# Redesigning a nanobody against a DUF4258 domain-containing protein

Target, a DUF4258 domain-containing protein from Betaproteobacteria: MGMPNQPLPFKLNDVNLLRLIREAAADTARVFITKHAKQRMRERKITPTQVHDCLRRGNVSEPAHATAKGDWQCSITWRNAGDEITVVTVLMRDENGDWVVVVTVF

Starting nanobody, numbered sequentially along the chain: QVQLVESGGGLVQAGGSLRLSCAASGRISIRLDNGWFRQAQGKEREFVATIERSDGSTYYTNSVKGRFTISRDDATNTVYLQMNSLKPEDTAIYYCAAIIYSESDISTDEDDYDYWGQGTQVTVSS

Structure prediction before any mutation:
Amino acid sequence: MGMPNQPLPFKLNDVNLLRLIREAAADTARVFITKHAKQRMRERKITPTQVHDCLRRGNVSEPAHATAKGDWQCSITWRNAGDEITVVTVLMRDENGDWVVVVTVF
Amino acid sequence: QVQLVESGGGLVQAGGSLRLSCAASGRISIRLDNGWFRQAQGKEREFVATIERSDGSTYYTNSVKGRFTISRDDATNTVYLQMNSLKPEDTAIYYCAAIIYSESDISTDEDDYDYWGQGTQVTVSS
Repeated sequence: MGMPNQPLPFKLNDVNLLRLIREAAADTARVFITKHAKQRMRERKITPTQVHDCLRRGNVSEPAHATAKGDWQCSITWRNAGDEITVVTVLMRDENGDWVVVVTVF
Repeated sequence: QVQLVESGGGLVQAGGSLRLSCAASGRISIRLDNGWFRQAQGKEREFVATIERSDGSTYYTNSVKGRFTISRDDATNTVYLQMNSLKPEDTAIYYCAAIIYSESDISTDEDDYDYWGQGTQVTVSS
């Protein structure tokens, strides 16, 4: 029988996925930005602060879907001060809780 | 965020064995795709082995197949590289590396790896 570190629930829609992402992203230690996303941030002059704000305040712009590896992905877009950023985000769950991975930005 | 610390390097005679360890330390427990790379003096860093977090699948560069084994102990969050039948050509700095997330099944390109250890020297004398 499964333990707390089982894959995420079968029916994660946009609302529930966004809620989980926001809950995890409230702690910046639970947010990981991939090397690719960091490279994209440099190209687009997007700061880590903007990425974290997007995770906490943005809205789903590409629908929630399960990945081949059993995680959940969506795109989140946030507009602030004339800037608009989109963060491609994967929610991963393990024995210690939920983690947010920023896969790319644009 | 993720710290990788290699250990187990050293000097060994040709034909010998050595086991490298890579501990993912800190308060983070994310299960990662892990890889080993190596860099001989004067050469580019090259892929050695990888183990996938999802199903434990492994992949090796041709020069080490049958001699090296990558494995992972999820309970201790530690990745190993068992190196048998060592040759002088295996002399290098060995780096542990990790990918947080990838859609690829196997990643042999160092540019795909997000975190790197500081490296551990392996020297194989003839």

All structures and effects on binding were predicted by computer, not measured.

## CDR3 and the target's strands

Round 1 swapped the binder's serine 107 to aspartate and tyrosine 115 to leucine. Predicted affinity rose, and the variant became the working design. Neither new residue held a steady contact, and Tyr115 had only grazed target Phe32. The benefit may have been indirect: binder Ile100 gained packing on target Thr34, and CDR1 rearranged its hydrogen bonds to target Asp94 and Asn96.

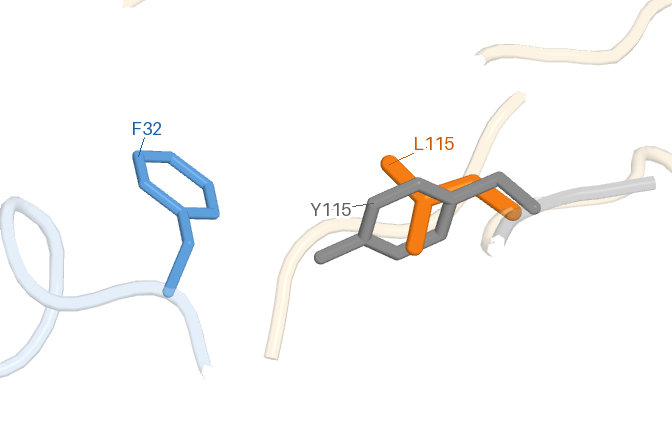
Tyrosine 115 to leucine, with the old side chain gray, the new one orange and target Phe32 blue. Dashes in these pictures mark polar contacts in a single prediction; the text follows the consensus of the predictions, so the two can differ.

Round 2 changed tyrosine 101 to aspartate, for a large predicted loss. The ring had rested on target Val90, Val101 and Val103, and without it the binder could not be placed reliably. A short, charged side chain probably suited this hydrophobic patch poorly.

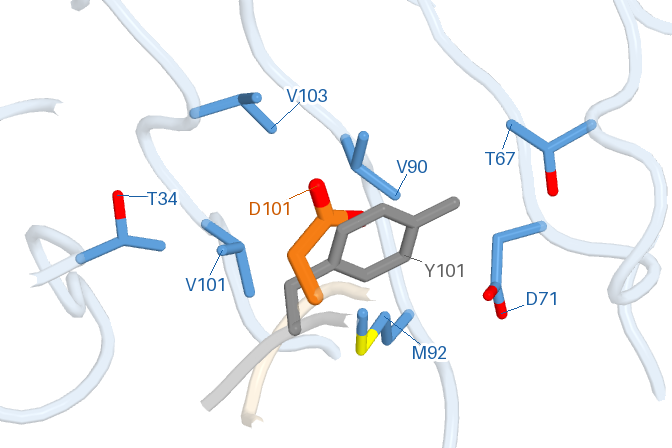
Tyrosine 101 to aspartate, with target residues including Val90, Met92, Val101 and Val103.

Round 3 paired arginine 31 to lysine, in CDR1, with isoleucine 100 to threonine, in CDR3, and predicted affinity fell. Lys31 kept a backbone hydrogen bond to target Asp94 but lacked arginine's salt bridge to Glu95. Ile100 had covered target Phe32, Thr34 and Val101, whereas the smaller, more polar threonine reached only Phe32. Either swap could have contributed.

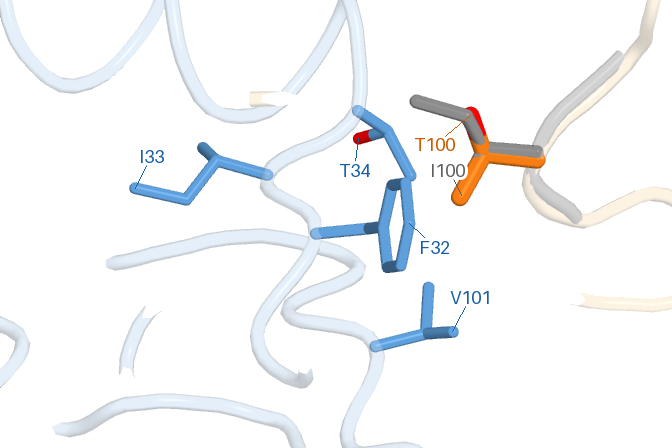
Isoleucine 100 to threonine, with target Phe32, Ile33, Thr34 and Val101.

## Around target Lys35 and Lys69

In round 4, glutamate 52 to leucine in CDR2 and aspartate 111 to leucine in CDR3 left predicted affinity about level, and neither was kept. Position 52 lost its salt bridge to target Lys69, which therefore seemed dispensable. Position 111 still bonded to target Lys35 through its backbone, an interaction that needs no acidic side chain.

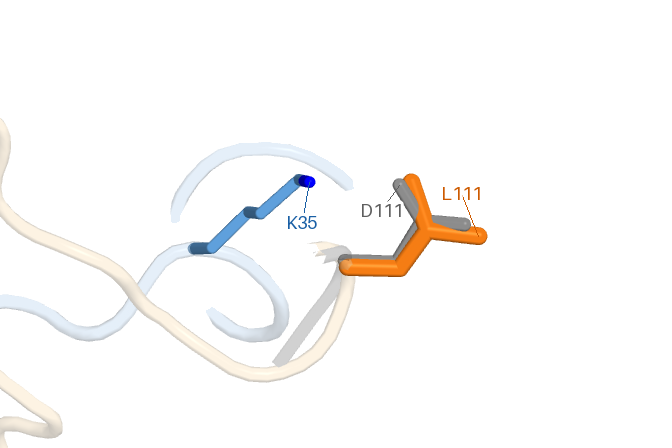
Aspartate 111 to leucine, with target Lys35.

Round 5 swapped tyrosine 113 to leucine, and predicted affinity fell sharply. No dependable binding arrangement emerged, although Tyr113 had only brushed target Lys35. The contacts did not explain this; the ring may have supported the shape of CDR3.

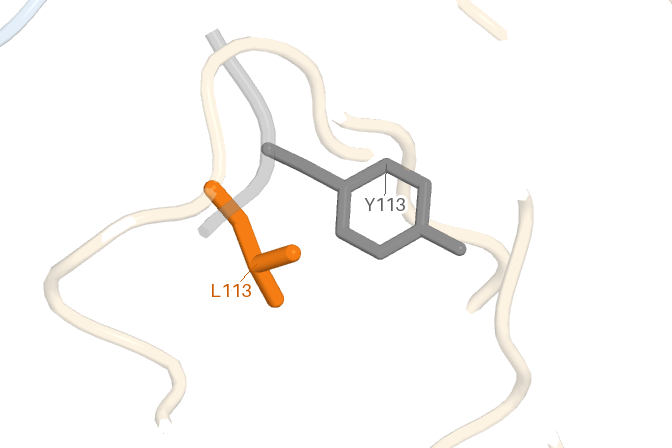
Tyrosine 113 to leucine, with no target residue near enough to draw.

Aspartate 33 to tyrosine and aspartate 105 to glutamate, in round 6, brought a predicted loss. In CDR1, Tyr33 replaced a salt bridge to target Lys69 with a hydrogen bond, while in CDR3, Glu105 lost a faint contact with that lysine. CDR1 also lost bonds to target Asp94, Glu95 and Asn96. The charge at 33 may have mattered, but it was not tested alone.

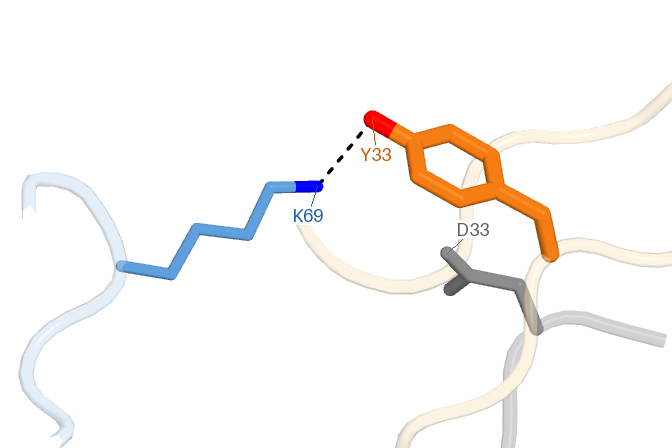
Aspartate 33 to tyrosine, with target Lys69.

## The target's loops around Asp94 and Lys69

Round 7 tried arginine 31 to lysine by itself, and predicted affinity fell. Arg31 had made a backbone hydrogen bond to target Asp94 and a salt bridge to Glu95; lysine merely skimmed target Met92 and Asp94. Binder Ser29 also lost its bond to target Asn96. Positive charge alone was apparently insufficient, perhaps because arginine reaches farther and offers more hydrogen bonds. This swap could account for the loss in round 3.

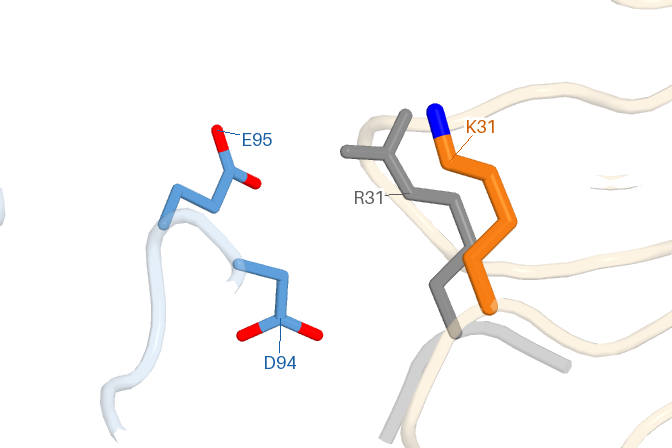
Arginine 31 to lysine, with target Asp94 and Glu95.

Round 8 combined arginine 53 to phenylalanine with aspartate 105 to proline, giving a predicted loss. From CDR2, Arg53 had formed a salt bridge with target Asp71 and leaned on Met92, despite lying near the like charge of Lys69. Neither replacement held a contact, and binder Arg31 lost its bonds to target Asp94 and Glu95. These losses plausibly outweighed any relief from repulsion, though proline may also have distorted CDR3.

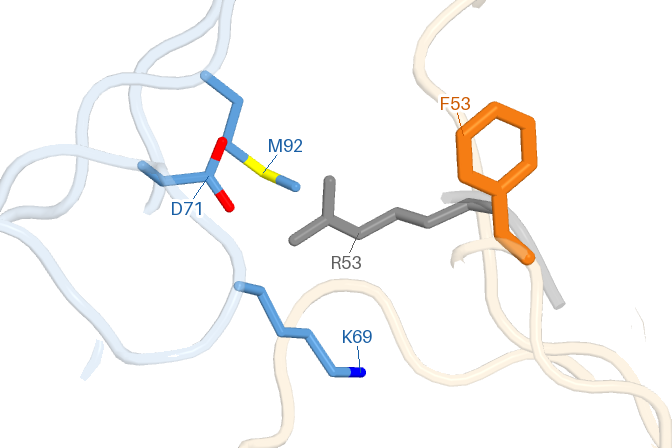
Arginine 53 to phenylalanine, with target Lys69, Asp71 and Met92.

With serine 102 to glycine and aspartate 111 to isoleucine in round 9, predicted affinity fell. Gly102 preserved the backbone hydrogen bond to target Lys69, but Ile111 lost the one to Lys35. Since leucine had kept that bond, isoleucine's branching near the backbone was a possible cause, as was glycine's added flexibility in CDR3.

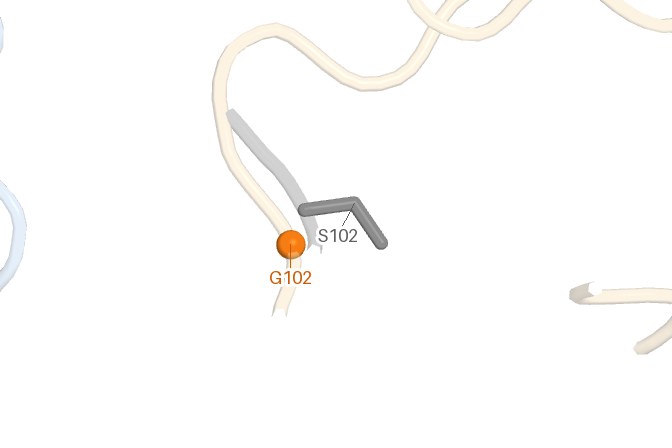
Serine 102 to glycine, with no target residue near enough to draw.

Round 10 swapped serine 29 to arginine in CDR1, for a predicted gain that carried it into the working design. The position kept its backbone hydrogen bond to target Asn96, and the binder's framework residue Ala75 gained one to the same asparagine. No new salt bridge appeared, so arginine may have helped by settling the binder against this loop.

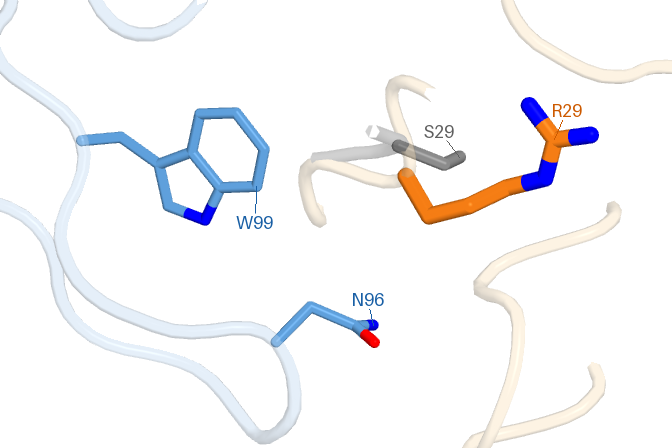
Serine 29 to arginine, with target Asn96 and Trp99.

## The surface around target Met92

Round 11 changed tyrosine 101 to phenylalanine and serine 102 to leucine. Predicted affinity was essentially unchanged, and the working design stayed as it was. Phe101 retained packing on target Val90 and Val103 and added Thr67 and Met92, while Leu102 kept the backbone bond to target Lys69. The ring at 101 thus seemed to matter more than its hydroxyl.

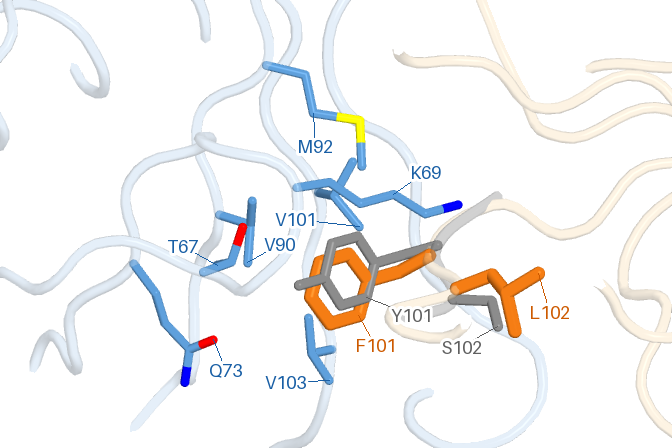
Tyrosine 101 to phenylalanine and serine 102 to leucine, with target residues including Thr67, Lys69, Val90, Met92 and Val103.

Round 12 took arginine 29 back to serine and arginine 31 to tyrosine, and the predicted loss was large. Ser29 bonded to target Asp94 and Asn96, but Tyr31 lost arginine's hold on Asp94 and Glu95. The binder shifted, pulling its Ile30 off target Phe32 and Trp99. Undoing the earlier gain probably added to the cost of removing Arg31.

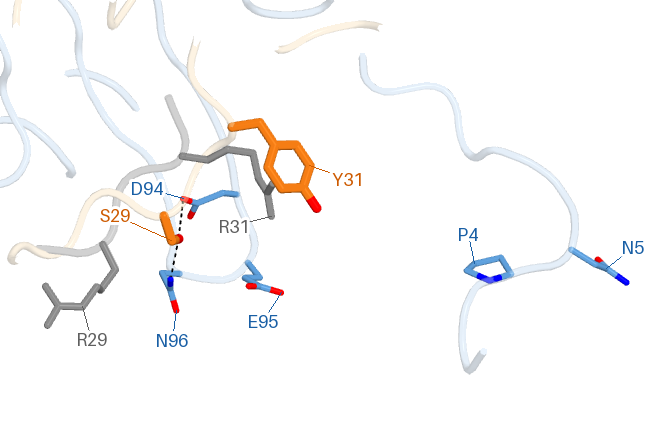
Arginine 31 to tyrosine and arginine 29 to serine, with target residues including Asp94, Glu95 and Asn96.

After arginine 53 to tyrosine and glutamate 103 to serine in round 13, predicted affinity fell steeply. Tyr53 gave up target Asp71 and Met92 for glancing contacts with Arg93 and Asp94, and the binder moved, separating its Arg31 from target Asp94. In CDR3, Glu103 had only lightly touched target Thr67 to Lys69. That made Arg53 the likelier cause, although neither aromatic replacement was tested alone.

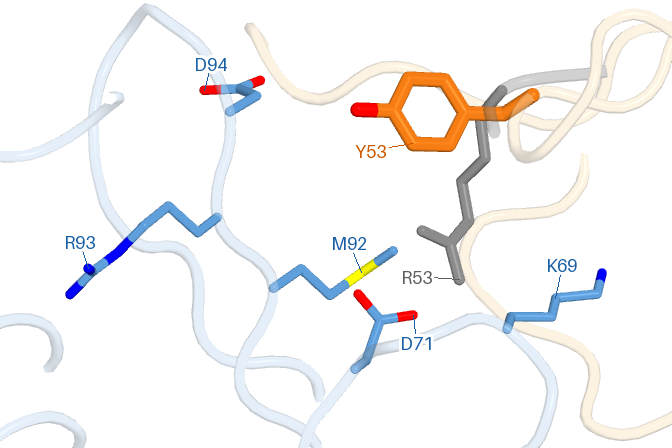
Arginine 53 to tyrosine, with target Lys69, Asp71, Met92, Arg93 and Asp94.

## CDR1 and neighbouring CDR2

Round 14 swapped isoleucine 30 to valine and serine 54 to alanine, producing a predicted loss. Val30 stayed on target Trp99 and picked up Asn5, Met92 and Asp94, but left Phe32. Binder Ala75 lost its bond to target Asn96, and position 54 had no lasting contact in either form. The new contacts may have been a poor exchange for isoleucine's reach across both aromatic rings.

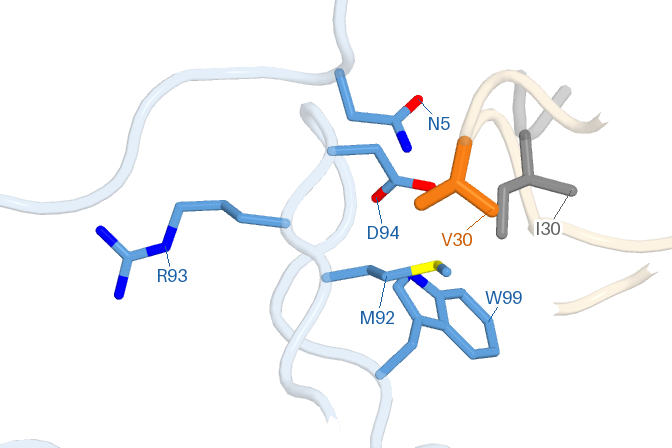
Isoleucine 30 to valine, with the old binder laid onto the new pose beside target Asn5, Met92, Arg93, Asp94 and Trp99.

Round 15 joined arginine 31 to phenylalanine with glutamate 52 to serine, and predicted affinity fell a long way. Position 31 let go of target Asp94 and Glu95, and position 52 of target Lys69. The binder shifted, and its Ile30 left target Phe32. Because removing Glu52 had been tolerated in round 4, suspicion fell mainly on losing Arg31.

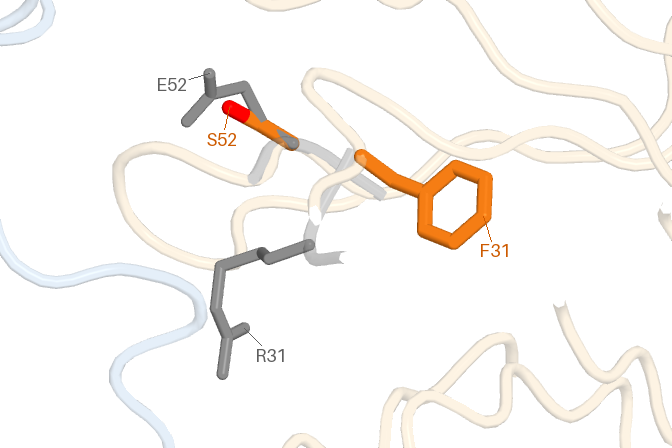
Arginine 31 to phenylalanine and glutamate 52 to serine, with the old binder laid onto the new pose and no target residue near enough to draw.

Arginine 29 to asparagine and leucine 32 to glutamine gave a large predicted loss in round 16. Position 29 moved from target Asn96 to Asp94 and Glu95, and position 32 lost a marginal contact with target Met92. As the binder repositioned, its Val2 and Ile30 left target Phe32, and Arg31 lost its backbone bond to target Asp94. Either swap might have reshaped CDR1.

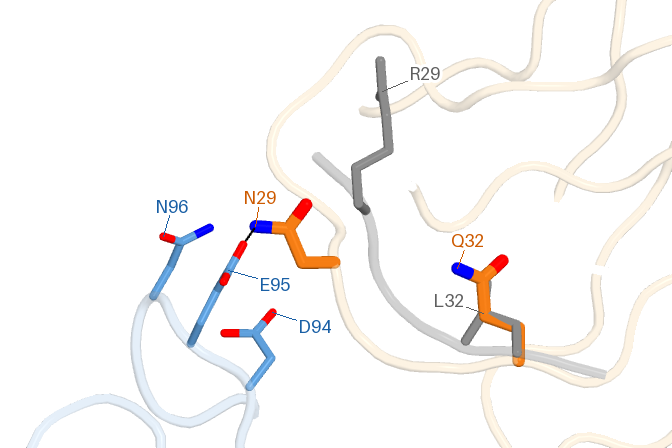
Arginine 29 to asparagine and leucine 32 to glutamine, with the old binder laid onto the new pose beside target Asp94, Glu95 and Asn96.

## The target's hydrophobic face and its rim

Round 17 changed glutamate 52 to phenylalanine and tyrosine 101 to proline. Predicted affinity fell sharply, and no trustworthy complex was modelled. Glu52 had paired with target Lys69, and Tyr101 had covered target Val90 and Val103. Proline removes the aromatic ring and constrains the backbone, making it the likelier cause in light of round 2, though bulk at 52 could also have hurt.

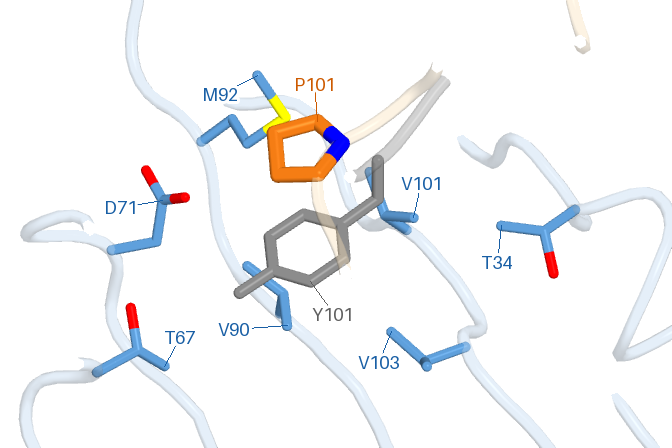
Tyrosine 101 to proline, with target residues including Val90, Met92, Val101 and Val103.

In round 18, serine 104 to leucine and aspartate 114 to tyrosine led to a large predicted loss. Ser104 had made a backbone hydrogen bond to target Lys69, and Asp114 had bonded to the backbone of target Lys35. Bulkier residues may not have fitted these polar CDR3 sites, but the variant's placement was too uncertain to tell.

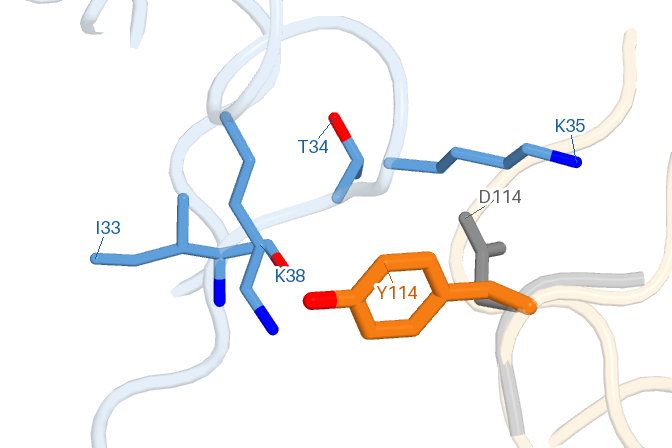
Aspartate 114 to tyrosine, with the variant laid onto the earlier design's pose beside target Ile33, Thr34, Lys35 and Lys38.

Round 19 swapped isoleucine 28 to valine and isoleucine 100 to leucine. Predicted affinity rose, and both entered the working design. In CDR1, Val28 kept target Trp99 and traded Ala29 for Phe32. Leu100 held target Phe32 and Thr34 while releasing Val101, and binder Tyr101 gained packing on target Thr67. A better hydrophobic fit was plausible, but neither swap could be credited alone.

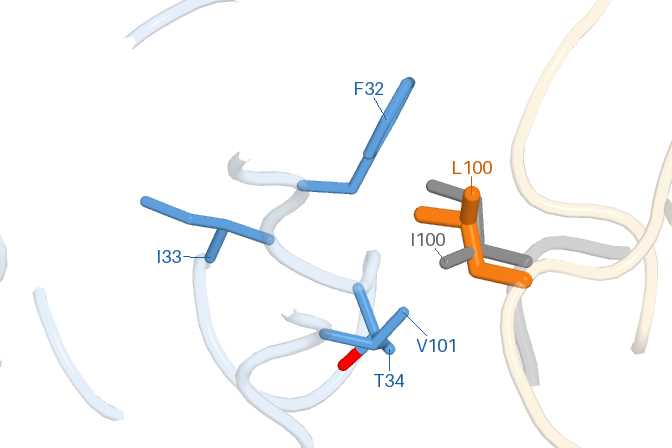
Isoleucine 100 to leucine, with target Phe32, Ile33, Thr34 and Val101.

## The whole interface

The best design came from round 19 and carried Val28, Arg29, Leu100, Asp107 and Leu115. It showed a large predicted gain over the start, with a confidently modelled interface.

Final sequence: QVQLVESGGGLVQAGGSLRLSCAASGRVRIRLDNGWFRQAQGKEREFVATIERSDGSTYYTNSVKGRFTISRDDATNTVYLQMNSLKPEDTAIYYCAAILYSESDIDTDEDDYDLWGQGTQVTVSS

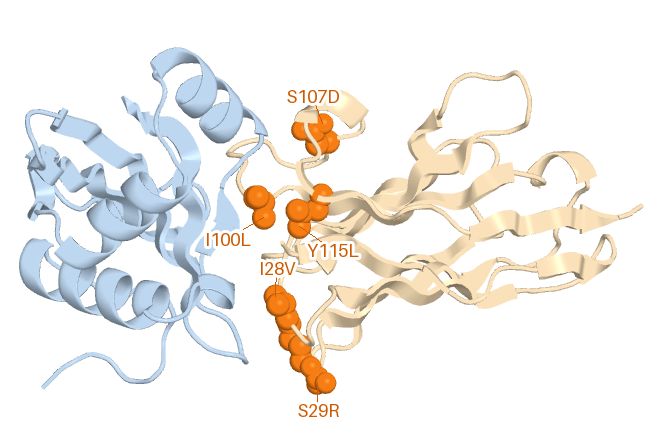
The final complex, with the target pale blue, the binder pale orange and side chains that differ from the start as orange spheres.

Against this target, the predictions favored aliphatic side chains at binder positions 28, 30 and 100 around target Phe32, with the first two also reaching Trp99. They favored an aromatic ring at 101, either tyrosine or phenylalanine, over target Val90, Met92 and Val103. Around that core, they preferred arginines at 29 and 31 along the target's Asp94 to Asn96 loop. On the weaker evidence of paired swaps, they supported keeping Arg53 for target Asp71, Asp33 for target Lys69 and Asp114 for the backbone of target Lys35.

Binder positions 52, 102 and 111 each tolerated leucine in the pairs tried. The predictions argued against removing the ring at 101, replacing Arg31 even with lysine, putting aromatics at 53, or assuming that a residue with little target contact, such as Tyr113, is free to change.